A phenylalanine on a surface helix, flanked by other nonpolar side chains, marks this site on a nucleotide pyrophosphatase from Sulfolobaceae. A 73-residue minibinder lays its first helix over that ring and its third along an adjoining surface. All structures and binding effects here are computed, not measured, and may be mistaken.

Target sequence: MKPLLLGIDGLSYTSFMKCNPRFLLTLFSTTFRGVVVNRKPQHPASSWLSVLEMTEIKDNKFIKVDETPKLLKDTNAVAINLPISNPTYGEVSIPYNDGVSAKDEIDKVVNSILEELEDRPVIADISALDRLLHNSQTNKCELYKEIDDAVKKILHKADEFILFSPYGEPKSDQLCDHEDYGVYISTVPRPNEHDVVKLPEIGLLFKRVVTQS

Starting binder: MSPREIVDAIAALAREVFGGRVEAVLEQAQRAEDLDEEAIEEILEGFDDLESEEIRILARFARRYLRRRPGRR

The two are predicted to dock like this:
Amino acid sequence: MKPLLLGIDGLSYTSFMKCNPRFLLTLFSTTFRGVVVNRKPQHPASSWLSVLEMTEIKDNKFIKVDETPKLLKDTNAVAINLPISNPTYGEVSIPYNDGVSAKDEIDKVVNSILEELEDRPVIADISALDRLLHNSQTNKCELYKEIDDAVKKILHKADEFILFSPYGEPKSDQLCDHEDYGVYISTVPRPNEHDVVKLPEIGLLFKRVVTQS
Amino acid sequence: MSPREIVDAIAALAREVFGGRVEAVLEQAQRAEDLDEEAIEEILEGFDDLESEEIRILARFARRYLRRRPGRR
């Protein structure tokens, strides 16, 4: 299997403590972990572009994708559901709103990852928490269970992975407004032993994994 | 909370959920010179609170993690 970079946008350690996602907790004990620190504005597009361009970007809007982002070119990875544009960029392109169910997105993204990962590196996102929790109408812990199950299915096949959230939980109905601290769980050791992980570093680490494997 | 405090809190939660037995198994496996996935699986199968699928996945990533930690050369 090829390397996987998986975003789960809005995944939050504070909700780990409330919702107790069992499989993610086992990963926390058996992988390299850290905290993604991302200060406002934390728009999905600029946060993901900071990873994909491997440099900090602080715009607060979706872009029109005219050129393939640098990390995707450098790794030849398949892009799946990346929230740099609206609709999302790559395979499993969905409108970025609260109208697409978590189950529908998750099923499609998981299936696409498992189809592609044998042959190509994959850069994918599950945006359900971020899309749905800005308006707080969804049972959060049921979402966490669905995500926990999805990660288990993916990691049944994946060997080398970086799993992250670019920020924590949504704090308002504004797409740029989140908790500053996201999740980082990875098979890849970092050069530093710091708990803090920056978004450009994630892109650089993934490029290293793909090009040196 | 600081990033360090977050990491410590989640580690404590993981110990509460799994009774600290996962950490004990990882320490036992670290002492074994043969960090074999099947050996780690056999140790983990002794715990009632892990499903077979979870044991297989956990053993695979635990072995990789233990080989890559700074204390493993």

Each variant is made from, and compared with, the template, meaning the best design so far. Changes are always in the binder, and the residues they touch are the target's.

What happens with phenylalanine in place of both Leu13 and Arg60? In helix 1, Leu13 rests on target Met17 and Leu25; in helix 3, Arg60 hydrogen-bonds to target backbone and pairs with Asp159.

Result: Predicted affinity falls sharply. No reliable binding arrangement emerges, so contacts cannot show which change is responsible.

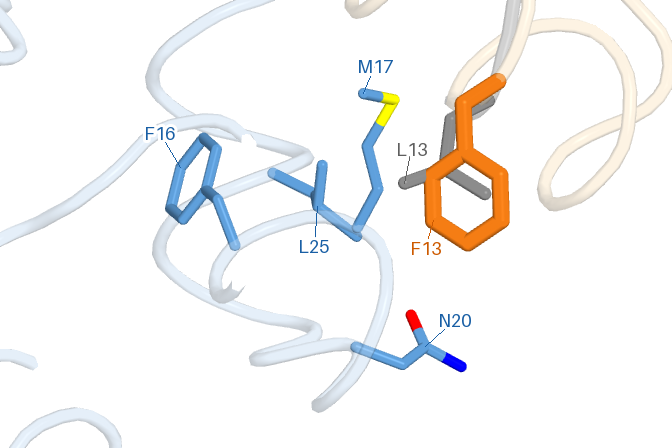
Phenylalanine in place of Leu13 near target Met17 and Leu25, with the old side chain gray, the new one orange and target residues blue. The close-ups each come from a single predicted structure, whose polar contacts are dashed; the text goes by what most predictions agree on, which may be fewer bonds.

How does helix 3 fare with leucine in place of Phe61 and tryptophan in place of Tyr65? Phe61 sits among target Leu155, Asp159, Phe161 and Thr187, while Tyr65 covers Thr30, Thr31 and Phe32.

Result: The variant scores far below the template. Trp65 keeps the same partners, but Leu61 reaches only Phe161. The smaller side chain may underfill that hollow, though tryptophan's bulk could also contribute.

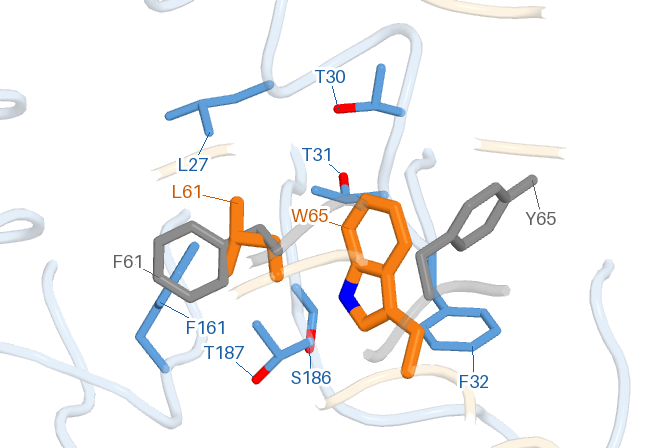
Leucine in place of Phe61 and tryptophan in place of Tyr65, near target Phe161 and Phe32.

What follows from isoleucine in place of Met1 and tryptophan in place of Glu51? The terminal methionine grazes target Tyr181, and the helix 3 glutamate grazes Lys152.

Result: The pair is predicted to be severely damaging. The binder shifts, Ile1 meets target Ser29, Thr30 and Arg33, and binder Pro3 leaves Val35, Tyr181 and Val196. Trp51 finds no lasting partner. The new contacts apparently cannot compensate for unseating Pro3.

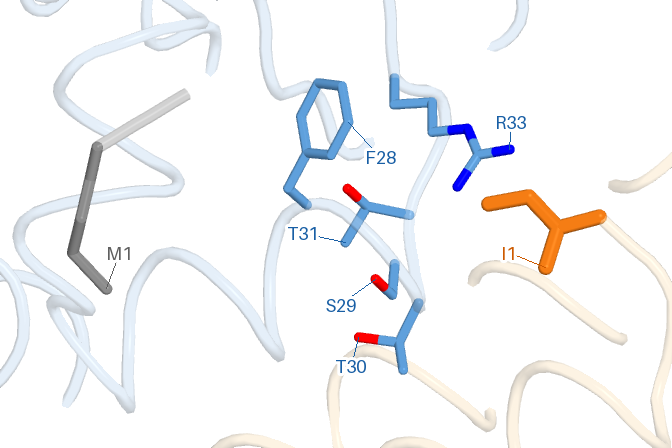
Isoleucine in place of Met1 near target Ser29, Thr30 and Arg33, with the old binder overlaid on the new pose.

What about threonine in place of Ile10 and leucine in place of Phe18, both in helix 1? Ile10 contacts target Tyr13, Phe16, Met17 and Phe28, the landmark phenylalanine; Phe18 contacts Arg22, Leu25 and Thr26.

Result: Predicted affinity hardly moves, and the template stays. Thr10 retains Tyr13 and Phe28, and Leu18 retains Arg22 and Thr26. Binder Leu13 and Val17 pick up target Phe16 and Leu25, perhaps compensating for the smaller side chains.

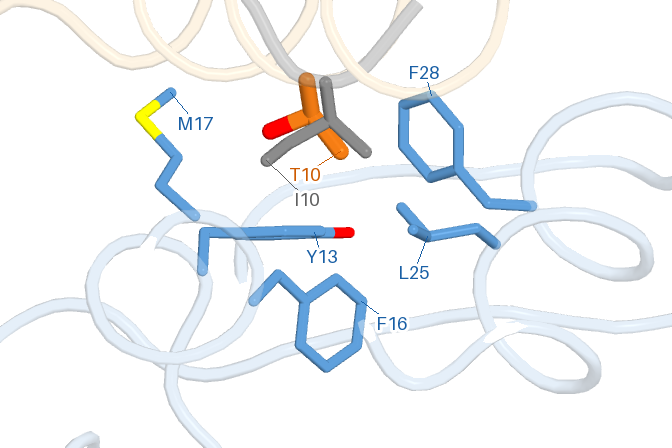
Threonine in place of Ile10, near target Tyr13, Phe16 and Phe28.

How do histidine in place of Arg56 and threonine in place of Ile57 affect helix 3? Arg56 skims target His156, while Ile57 lies against Phe23, Leu155 and His156.

Result: Both are predicted to be tolerated, but neither is kept. His56 remains peripheral. Thr57 loses Leu155 but hydrogen-bonds to His156, plausibly an even trade.

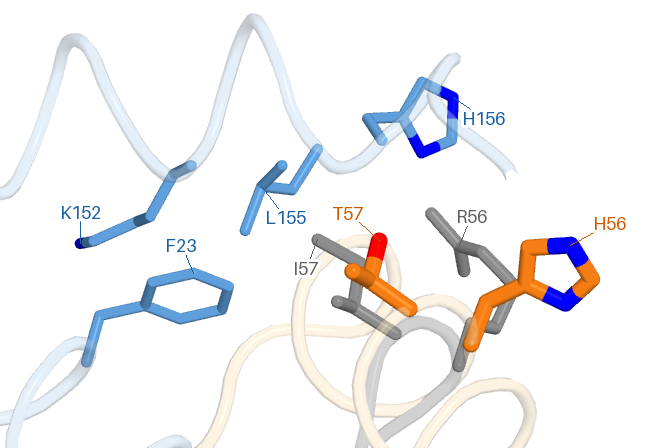
Threonine in place of Ile57 and histidine in place of Arg56, near target Phe23 and His156.

What comes of isoleucine in place of Val7 and leucine in place of Val22? On helix 1, Val7 touches target Phe28 and Asp195, and Val22 only just reaches Ser29.

Result: Predicted affinity rises, and this variant becomes the template. Ile7 adds target Gly34 and Val35, while Leu22 settles against Thr26, Ser29 and Thr30. An extra carbon at each position probably fills space that valine leaves open, although their contributions cannot be separated.

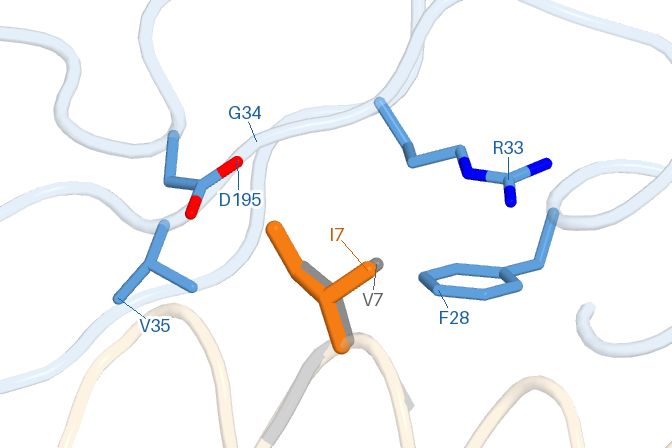
Isoleucine in place of Val7, near target Phe28, Gly34 and Val35.

What is the effect of glutamate in place of Ala39 and lysine in place of Phe61? Ala39, in helix 2, has no regular partner; Phe61 occupies the hollow by target Leu155 and Phe161.

Result: This is predicted to weaken binding greatly. The binder cannot be placed with confidence. Burying a charge among nonpolar side chains is the likelier cause, though the lysine is not tested alone.

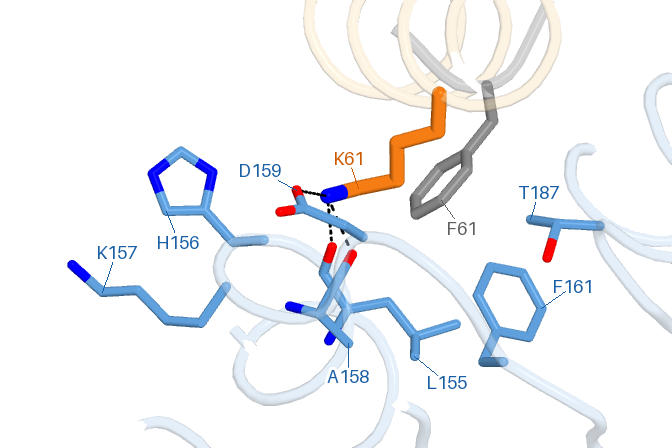
Lysine in place of Phe61, near target Leu155, Asp159 and Phe161.

How does the binder respond to glutamine in place of Asp49 and tyrosine in place of Arg69? Asp49, in helix 3, forms a salt bridge and a backbone hydrogen bond with target Arg22; Arg69, in the tail, leans on Phe32.

Result: It underperforms badly in silico. Tyr69 still meets Phe32, but Gln49 disengages and the binder shifts, dislodging its Pro3. Losing the charge pair with Arg22 may contribute.

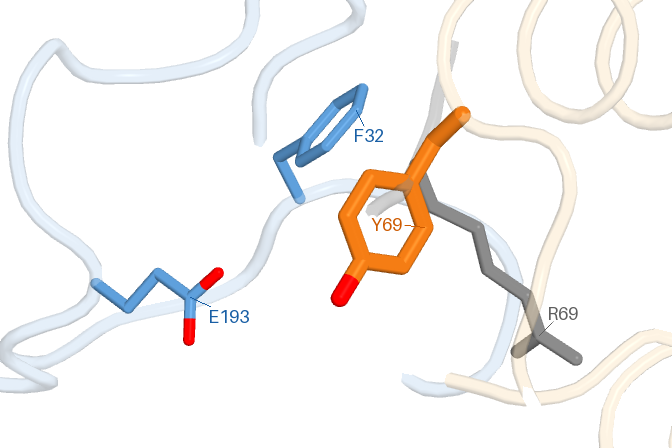
Tyrosine in place of Arg69, near target Phe32 and Glu193.

Where do isoleucine in place of Val17 and leucine in place of Ile57 lead? Val17, in helix 1, brushes target Asn20, Arg22 and Leu25; Ile57 contacts Phe23, Leu155 and His156.

Result: The variant scores about level with the template, which stays. Ile17 rests on Asn20, and Leu57 keeps Phe23 and His156 but loses Leu155. Position 57 seems flexible about side-chain shape.

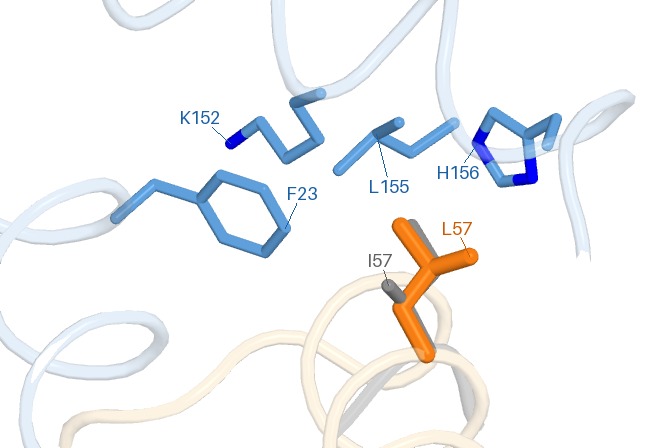
Leucine in place of Ile57, near target Phe23, Leu155 and His156.

What happens with tyrosine in place of Ile10 and methionine in place of Tyr65? Ile10 faces target Tyr13, Phe16, Met17 and Phe28, and Tyr65 spans Thr30 to Phe32.

Result: Predicted affinity falls. Tyr10 trades Met17 for Val183 and hydrogen-bonds to the backbone of target Tyr13, while Met65 keeps the old partners. Binder Arg60 loses its salt bridge. Crowding at position 10 or a missing ring at 65 could be responsible.

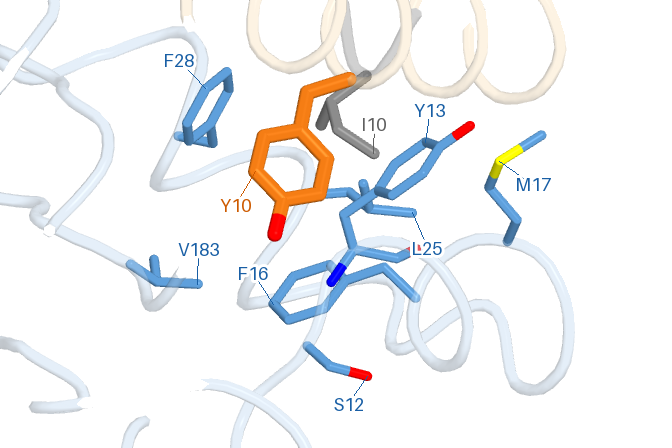
Tyrosine in place of Ile10, near target Tyr13, Phe28 and Val183.

What about methionine in place of Ile7 and arginine in place of Tyr65? Ile7 touches target Phe28, Gly34, Val35 and Asp195, and Tyr65 covers Thr30 to Phe32.

Result: The variant scores below the template. Met7 adds target Tyr13 and Arg33. Arg65 hydrogen-bonds to the Ser29 backbone but loses Thr30 and approaches the positive Arg33. Repulsion, the lost ring or methionine's flexibility may outweigh the added contacts.

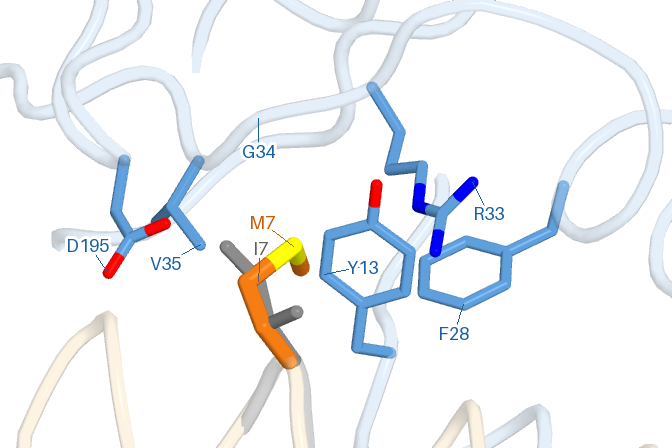
Methionine in place of Ile7, near target Phe28, Arg33 and Val35.

How do tyrosine in place of Leu13 and leucine in place of Ile43 fare? Leu13 lies on target Met17 and Leu25, while Ile43, in helix 2, makes no sustained contact.

Result: The pair is predicted to strengthen binding, and both changes enter the template. Binder Tyr13 keeps leucine's partners, and Leu43 stays off the interface. The ring may cover the patch better, but the contacts do not explain the gain.

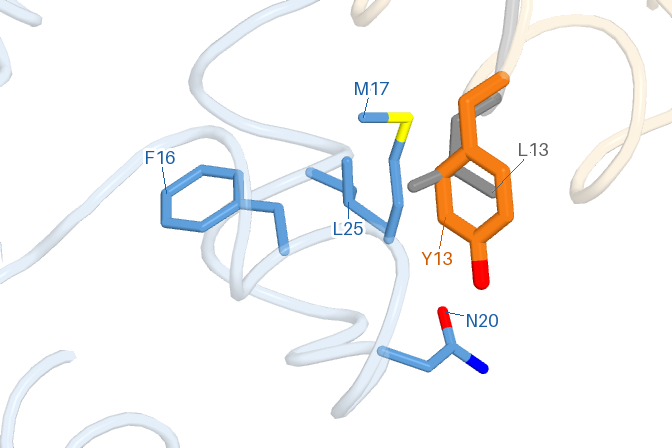
Tyrosine in place of Leu13, near target Met17, Asn20 and Leu25.

What do glutamine in place of Arg4 and phenylalanine in place of Arg21 do in helix 1? Arg4 forms a salt bridge with target Asp195; Arg21 has no consistent partner.

Result: Predicted affinity is essentially unchanged, and the template stands. Gln4 only brushes Asp195, and Phe21 stays unengaged, suggesting that this salt bridge is dispensable.

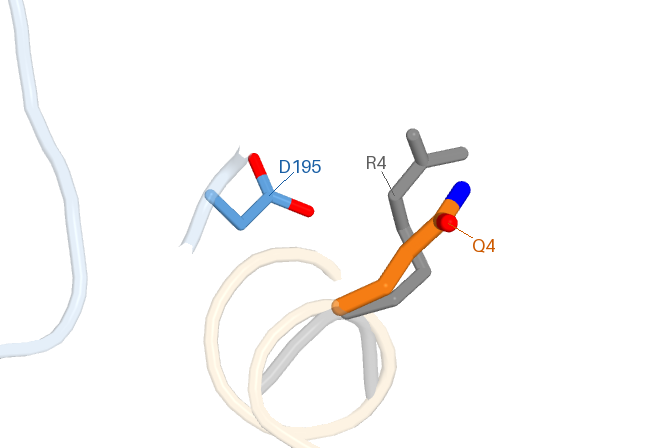
Glutamine in place of Arg4, near target Asp195.

What if glutamine in place of Arg4 and phenylalanine in place of Arg21 come with aspartate in place of Ala11 and glutamate in place of Leu50? Ala11, in helix 1, grazes target Phe28; Leu50, in helix 3, has no stable contact.

Result: This variant outperforms the template in silico and replaces it. Asp11 hydrogen-bonds to target Ser29 and pairs with Arg33. Glu50 bridges to Lys145 and Lys152, despite nearby Asp149. Phe21 now rests on Arg22 and Thr26, while Gln4 stays marginal. Since the arginine changes alone make little difference, one or both acids probably help by complementing the target's positive charges.

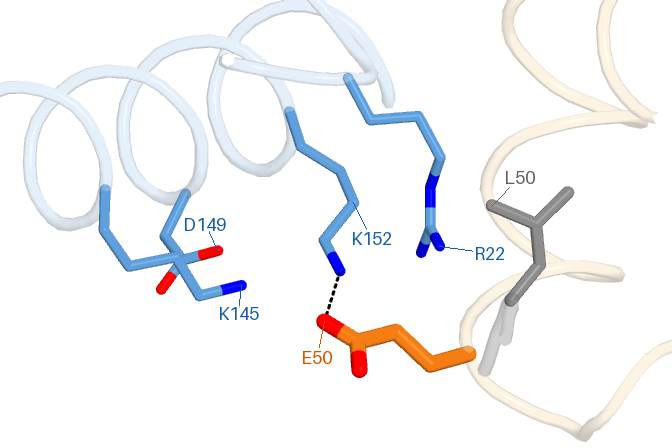
Glutamate in place of Leu50 near target Lys145, Asp149 and Lys152, with the old binder overlaid on the new pose.

What follows from tyrosine in place of Met1, methionine in place of both Phe21 and Arg68, and histidine in place of Leu22? Met1 and Leu22 now touch the target only lightly, and Phe21 meets Arg22 and Thr26. In helix 3, Arg68 contacts Phe32 and Pro189, with polar bonds to Glu160 and the Thr187 backbone.

Result: The set is predicted to be tolerated but is not adopted. Tyr1 skims Tyr181, Met21 keeps Arg22, and His22 hydrogen-bonds to Ser29. Met68 loses the polar bonds but retains Phe32 and Pro189, so that packing may suffice.

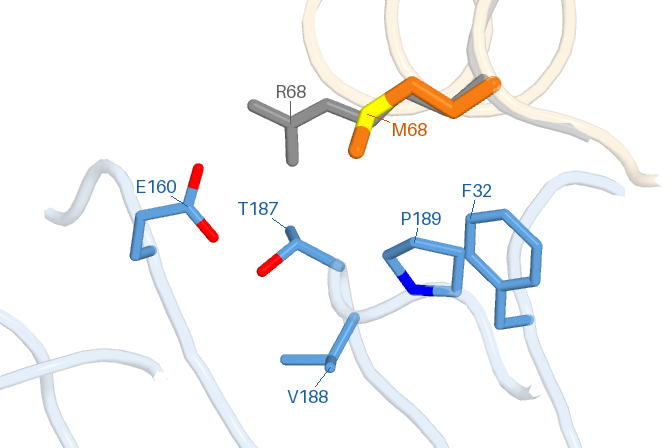
Methionine in place of Arg68, near target Phe32, Glu160 and Pro189.

How does helix 3 respond to glutamine in place of Glu51 and leucine in place of Arg60? Glu51 now pairs with target Arg22, and Arg60 hydrogen-bonds to the backbone of Leu155, His156 and Ala158.

Result: Predicted affinity holds roughly steady, and the template stays. Gln51 still lies against Arg22, while Leu60 disengages. The lost polar bonds may be worth little because water competes for them.

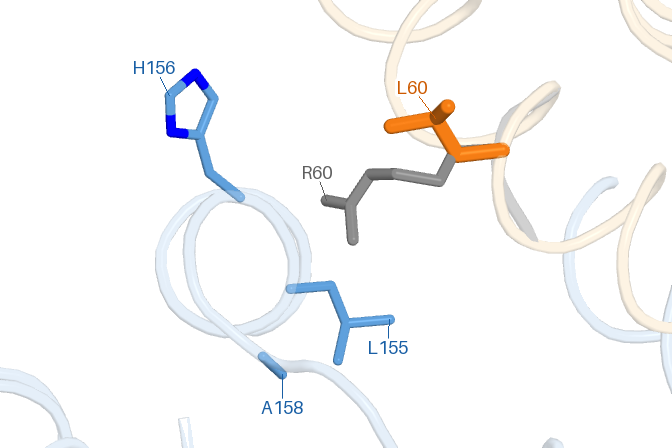
Leucine in place of Arg60, near target Leu155, His156 and Ala158.

What comes of serine in place of Ala14 and lysine in place of Arg60? Ala14, in helix 1, skims target Leu25 and Ser29; Arg60 holds the same stretch of backbone.

Result: The variant scores about even with the template and is not kept. Ser14 hydrogen-bonds to Ser29, and Lys60 keeps only the bond to Ala158, again suggesting that arginine is optional here.

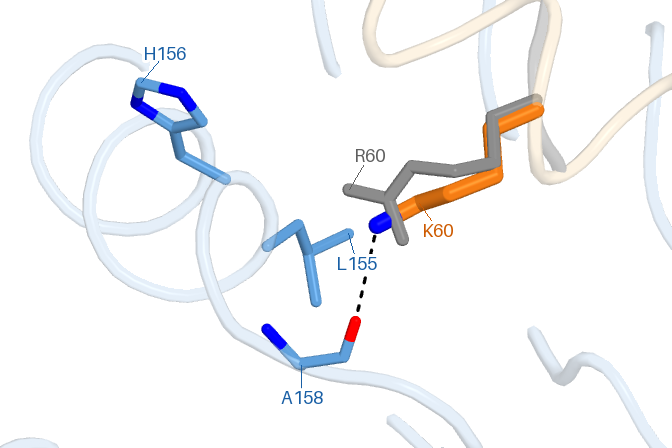
Lysine in place of Arg60, near target Leu155, His156 and Ala158.

The best design overall is the standing template, which carries Gln4, Ile7, Asp11, Tyr13, Phe21, Leu22, Leu43 and Glu50 and scores far above the starting binder in silico.

Final binder: MSPQEIIDAIDAYAREVFGGFLEAVLEQAQRAEDLDEEAIEELLEGFDDEESEEIRILARFARRYLRRRPGRR

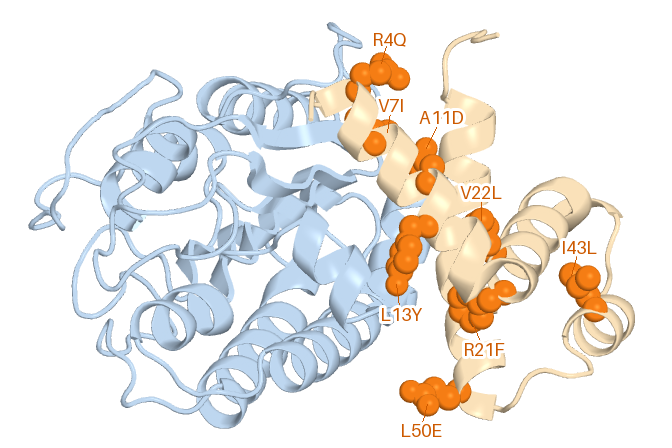
The final complex, with the target pale blue, the binder pale orange and side chains that differ from the start as orange spheres.

For this target, the predictions favor two helices with closely fitted nonpolar faces. On binder helix 1, Pro3 and Ile6 sit against target Val35 and Tyr181, and medium-sized branched side chains at 7 and 10 cover Phe28. Rings at binder positions 13, 18 and 21 spread across the target from Met17 to Thr26. On helix 3, Ile57 and Leu58 meet target Phe23, Phe61 fills the hollow beside Phe161, and Tyr65 lies on Phe32. Every variant that replaces Phe61 or Tyr65 scores lower, though always with a second change.

Around that core, the predictions favor acids facing the target's basic residues: binder position 11 toward Arg33, 50 toward Lys145 and Lys152, and the start of helix 3 toward Arg22. Binder positions 4, 57 and 68 appear adaptable, and 60 accepts leucine or lysine. The predictions argue against a smaller or charged residue at 61, a positive charge at 65 near target Arg33, changes that unseat Pro3 and, less certainly, a bulky ring at 10.